The binder covers a mostly helical patch on a helicase-associated domain-containing protein from Streptomyces, where lysines and arginines surround a few nonpolar side chains.

Target sequence: MPLPPEQEAHAKPSKAASGAFERGIAALAQYKARTGSATAPRGHVEQLEDGAEVKLGVFLSNTKTRHAKLTAARRKVLVELGVDWA

Starting minibinder, 94 residues: SLKALEAEIKATINEMQKYADDKDFAKNVMNNVKEIKESKSESEMEQMLEFIEDFLEEEAKAVSPRRARILRRLMRRLARILRRLFYLLMALAQ

All structures here are computed, so every binding effect is a prediction rather than a measurement. The binder meets the target through its second and third helices, and each variant is built on the best design so far.

Q: Is the F25L and L85Y variant expected to keep, gain or lose binding?

A: It is likely to keep it. In helix 2, F25 only grazes target R66, and leucine makes no lasting contact; binder N28 also slips off R66. Position 85, in helix 4, stays out of the interface. Neither swap is retained.

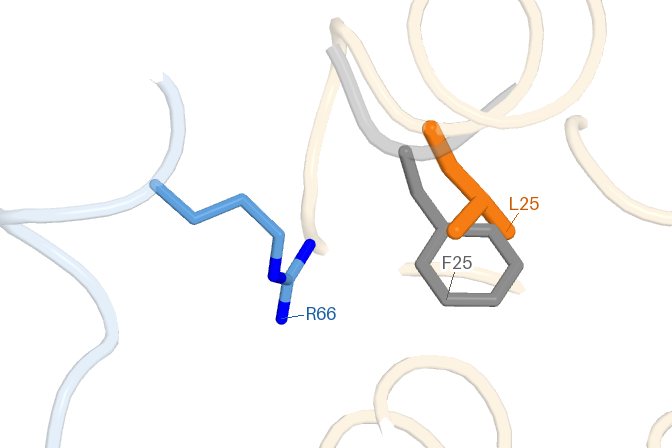
F25L beside target R66, with the old side chain gray, the new one orange and target residues blue. These views use one predicted model apiece and draw its polar contacts as dashes; the text goes by what most predictions agree on, which may be fewer bonds.

Q: How do F55V and E58K, in helix 3, change affinity?

A: They probably lower it sharply, and both are dropped. F55 lies against target N62 and R66, and E58 forms a salt bridge with target R74; the variant has no reliable placement. Valine may be too short, and lysine may repel the arginine, but their effects cannot be separated.

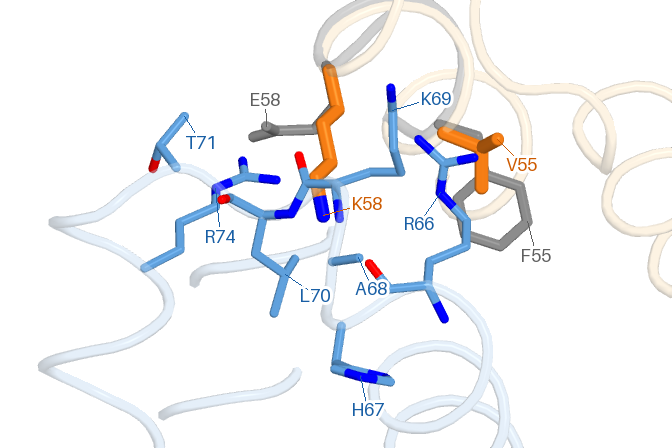
F55V and E58K overlaid on the earlier pose, near target R66, K69 and R74.

Q: Do N32W and M48W leave the target bound more firmly?

A: No, far less firmly by prediction, so neither stays. N32, in helix 2, hydrogen-bonds to target N62, while M48, in helix 3, rests on target K55 and V58. With the tryptophans no convincing complex emerges, perhaps because one or both rings crowd the interface.

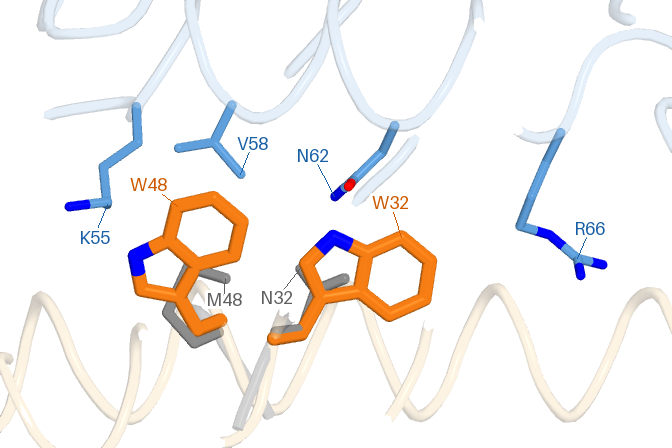
N32W and M48W overlaid on the earlier pose, with target K55, V58, N62 and R66.

Q: Should F55M keep, gain or lose binding?

A: It is likely to gain, and it carries forward. Methionine covers target N62 and R66 as phenylalanine does. Binder E59 gains a salt bridge to R66, while binder N28 loses touch with it. The flexible side chain may let that arginine settle more favorably.

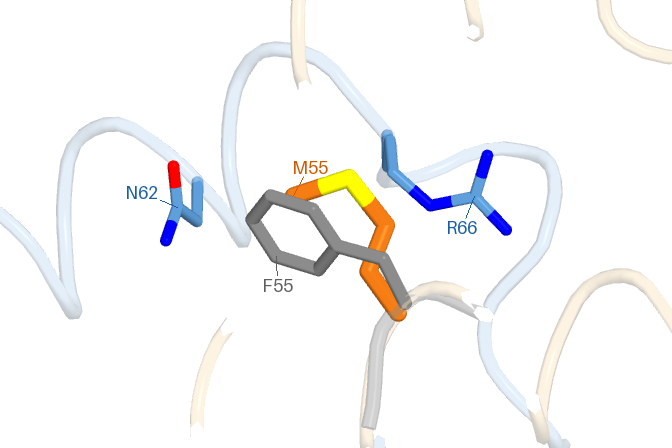
F55M with target N62 and R66, the old binder overlaid on the new pose.

Q: What do E50Q and D54T, in helix 3, do to affinity?

A: They probably cut it severely, and are discarded. E50 pairs with target R23 and D54 with target R74. With neutral replacements the binder finds no dependable position, suggesting that at least one of these charge pairs helps anchor it.

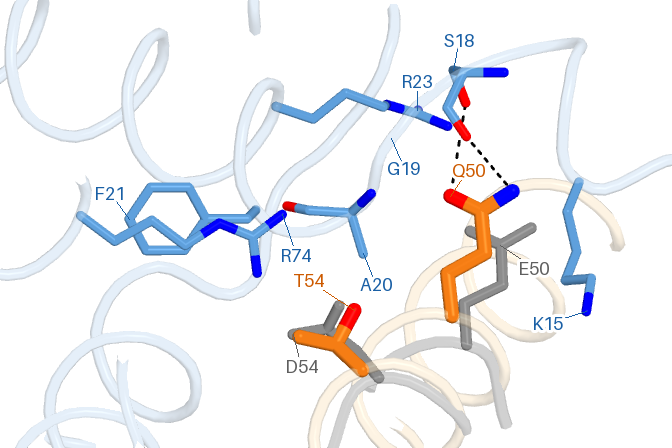
E50Q and D54T near target A20, F21, R23 and R74.

Q: Is the target held more firmly with R83Q?

A: No, the predicted hold is about the same. Neither arginine nor glutamine at this helix 4 position engages the target steadily, which may be why the charge matters little. R83 stays.

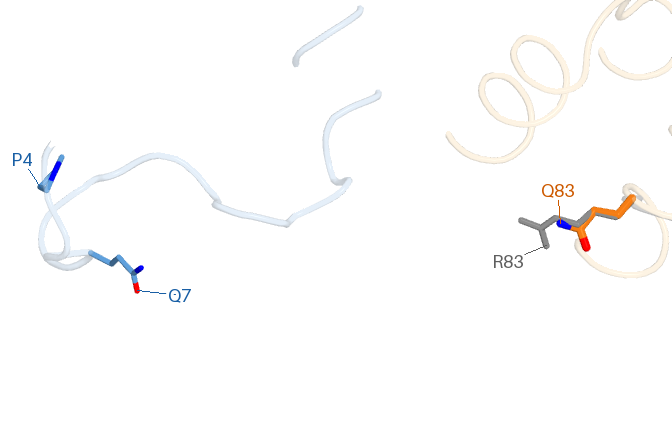
R83Q with target P4 and Q7.

Q: Would N32V with E42R keep, gain or lose binding?

A: A large loss is likely, and the pair is set aside. Valine cannot reproduce the side-chain hydrogen bond from N32 to target N62 and only brushes that residue. Binder E59 also loses its bridge to target R66. Position 42, in helix 3, makes no stable contact either way, so N32V is the likelier cause, though added positive charge could also hurt.

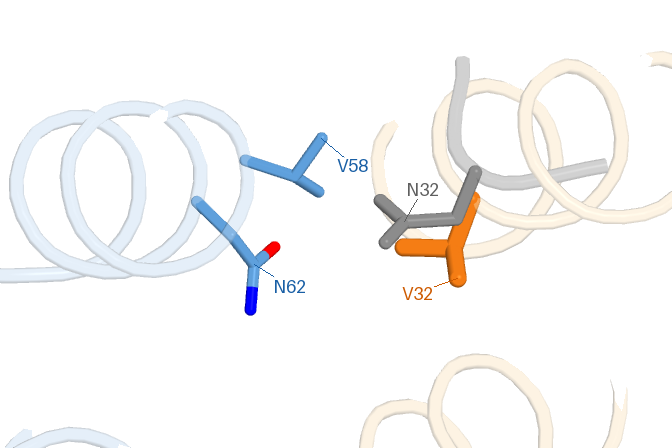
N32V beside target V58 and N62.

Q: How does E35I, in helix 2, affect affinity?

A: It probably raises it, and joins F55M in the best design so far. Isoleucine gives up glutamate's salt bridge to target K55 but still rests on target V58, and binder F51 now reaches K55. A nonpolar partner for valine seems worth more here than the charge pair.

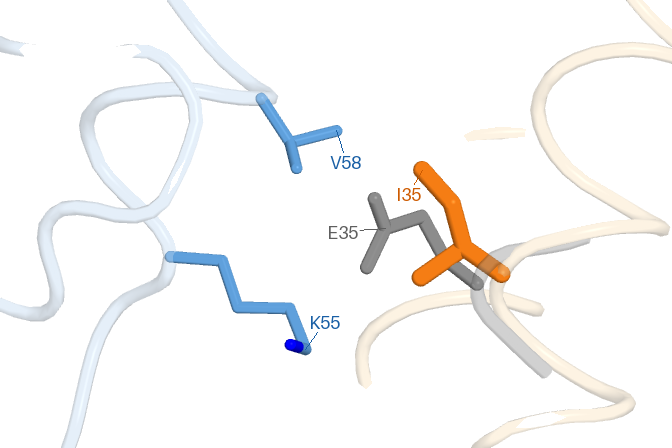
E35I beside target K55 and V58.

Q: Does F51D, in helix 3, tighten the hold on the target?

A: No, a far weaker hold is expected, so F51 stays. Its ring nestles among target A20, K55, V58 and F59, whereas the aspartate variant has no credible bound arrangement. A short, charged side chain probably leaves this largely nonpolar spot unfilled and is costly to bury.

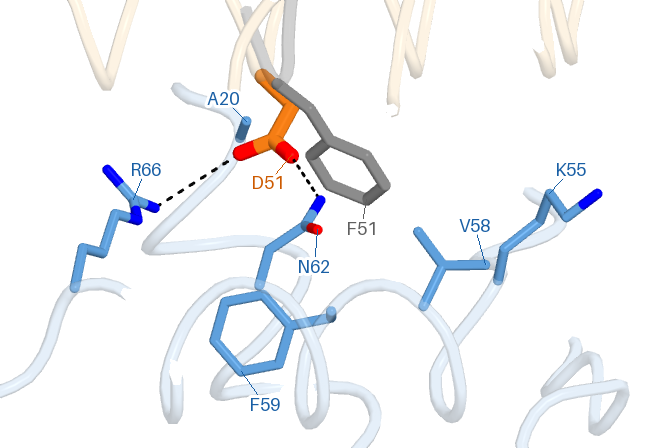
F51D among target A20, K55, V58 and F59.

Q: Are E58Q and A62T, in helix 3, expected to keep, gain or lose binding?

A: They are likely to gain, and both carry forward. Q58 loses the salt bridge to target R74 but still leans on it. Where alanine has no regular partner, T62 lies against target K69 and hydrogen-bonds to it.

Binder F25 and N28 now touch target R66, which also gains a backbone hydrogen bond with binder M55, while binder D22 stops resting on K69. The threonine plausibly helps, but neither swap is tested alone.

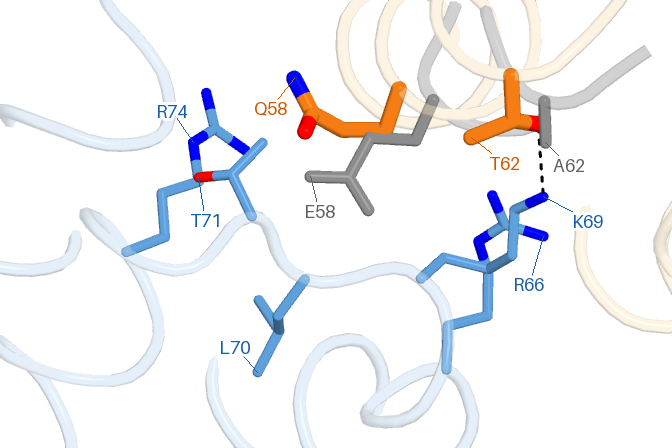
E58Q and A62T with target R66, K69 and R74.

Q: How does E59V, in helix 3, change affinity?

A: It probably lowers it, so E59 remains. Glutamate bridges target R66 and K69, whereas valine merely skims R66. Binder N28 gains a hydrogen bond to R66, but the binder loses the F25 contact and the hydrogen bonds of M55 and T62. The acid may hold both basic side chains in place for its neighbors.

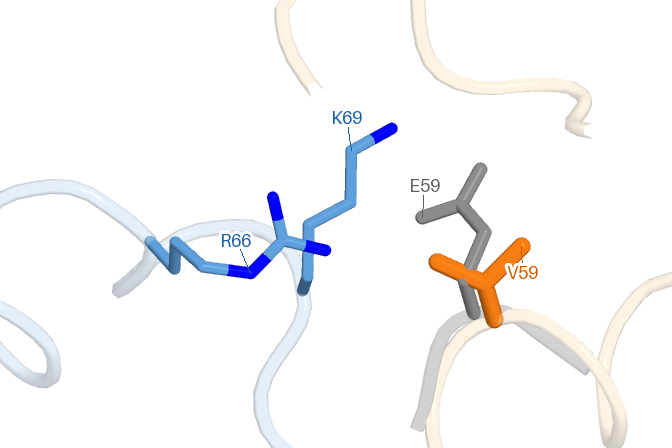
E59V beside target R66 and K69.

Q: Does M75L leave the target bound more firmly than the best design so far does?

A: No, about as firmly by prediction, and it is not adopted. Methionine and leucine are both nonpolar, and at this helix 4 position neither keeps contact with the target.

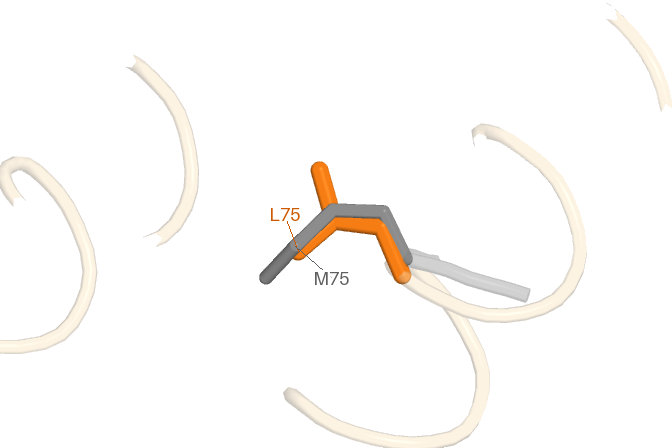
M75L, with no target residue close enough to draw.

Q: Should I35M with Q47S keep, gain or lose binding?

A: A loss is likely, and neither is kept. M35 still meets target V58 and adds target R42. In helix 3, Q47 hydrogen-bonds to the backbone of target E53 and K55; the shorter serine keeps the K55 bond and contact with target V54 but misses E53.

Binder S41 and S43 bond to E53 instead, and binder D22 returns to target K69. However, binder F25, E44 and F51 lose their packing against target R66, K55 and V58, respectively. These mixed changes point to no single cause.

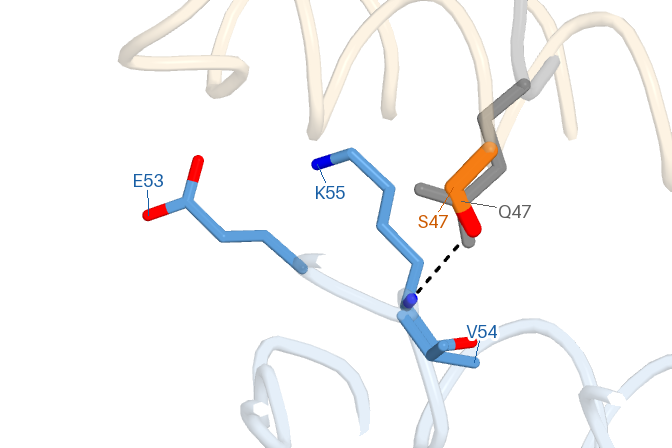
Q47S beside target E53, V54 and K55.

Q: What does F51H do to affinity?

A: It probably lowers it greatly, and is rejected. Phenylalanine presses against target K55, V58 and F59, while histidine makes only glancing contact with target A20, V58, F59 and N62. Binder F25 also leaves target R66. A smaller, more polar ring appears to fit this spot poorly.

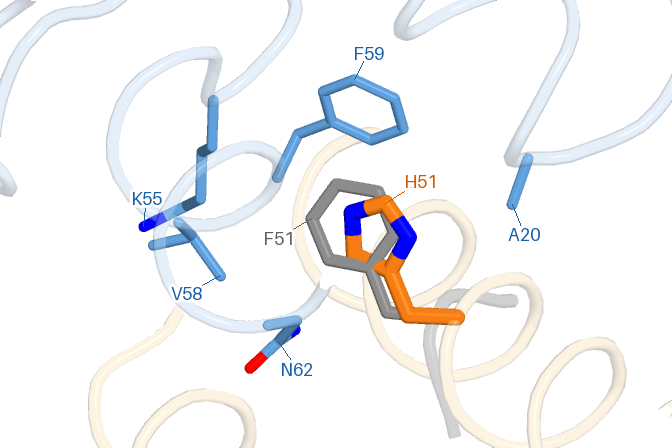
F51H among target A20, K55, V58, F59 and N62.

Q: Do I35L and F51I give a firmer grip?

A: No, the predicted grip is much weaker, and both are dropped. L35 preserves the contact with target V58, but I51 scarcely reaches target A20, V58 and N62, and binder M55 loses its backbone hydrogen bond with target R66. Although the swaps come together, this suggests position 51 needs size and shape as well as nonpolar character.

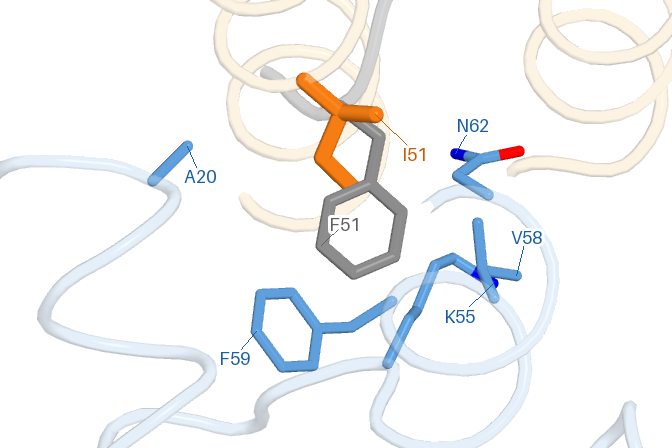
F51I among target A20, K55, V58, F59 and N62.

Q: Is the N28Y and D54P variant expected to keep, gain or lose binding?

A: It is likely to lose heavily, and goes no further. N28, in helix 2, touches target R66 and D54 pairs with target R74; the variant cannot be placed with confidence. Proline removes the charge and may distort helix 3, though the bulky tyrosine could contribute.

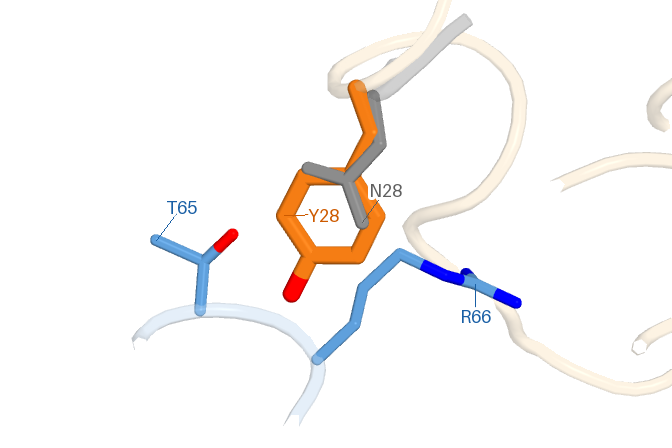
N28Y beside target T65 and R66.

Q: How do D21V, in a loop, and K61Y, in helix 3, change affinity?

A: They probably reduce it steeply, so neither is retained. Position 21 grazes target K69 before and after, and Y61 loses lysine's faint contact with target T71. Binder Q58 trades target R74 for a hydrogen bond to target R66, which binder F25 leaves. These modest shifts do not readily explain so large a drop.

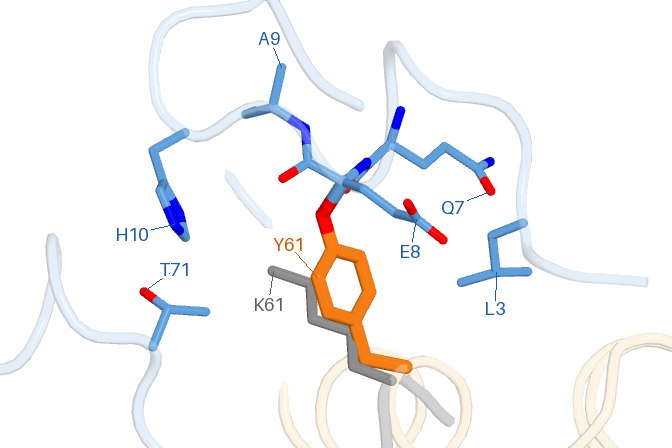
K61Y with target L3, Q7, E8, H10 and T71.

The best design overall carries E35I, F55M, E58Q and A62T, and is predicted to bind far better than the start, with a confidently modeled interface.

Final sequence: SLKALEAEIKATINEMQKYADDKDFAKNVMNNVKIIKESKSESEMEQMLEFIEDMLEQEAKTVSPRRARILRRLMRRLARILRRLFYLLMALAQ

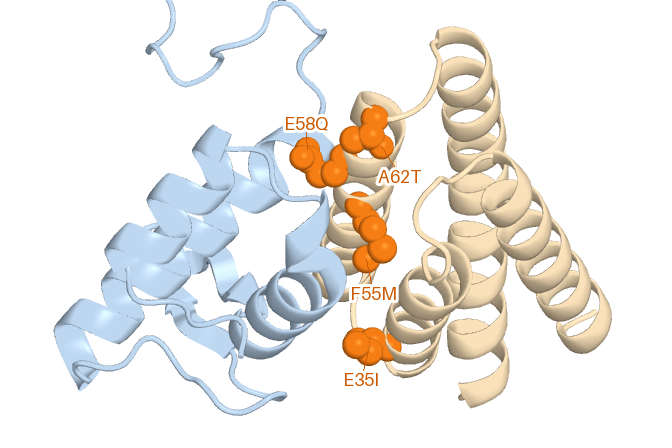
The final complex, with the target pale blue, the binder pale orange and the swapped side chains as orange spheres.

The predictions favor a nonpolar center over target V58 and F59, built from phenylalanine at binder position 51, with isoleucine at 35 and methionine at 48 beside V58. Methionine at 55 suits target R66. Around this center they favor acids at binder positions 50, 54 and 59, facing target R23, R74 and the R66 and K69 pair, respectively. Hydrogen bonds complete the interface: binder N32 to target N62, binder Q47 to the target backbone, and binder T62 to target K69. Several of these preferences rest only on paired swaps.

Not every salt bridge appears necessary, since the best design does without those at binder positions 35 and 58. The predictions argue against smaller or more polar residues at 51, valine at 59, and neutralizing 50 and 54 together. They also disfavor paired tryptophans at 32 and 48 and, less certainly, proline within helix 3. The swaps tried in helix 4 offer no predicted gain.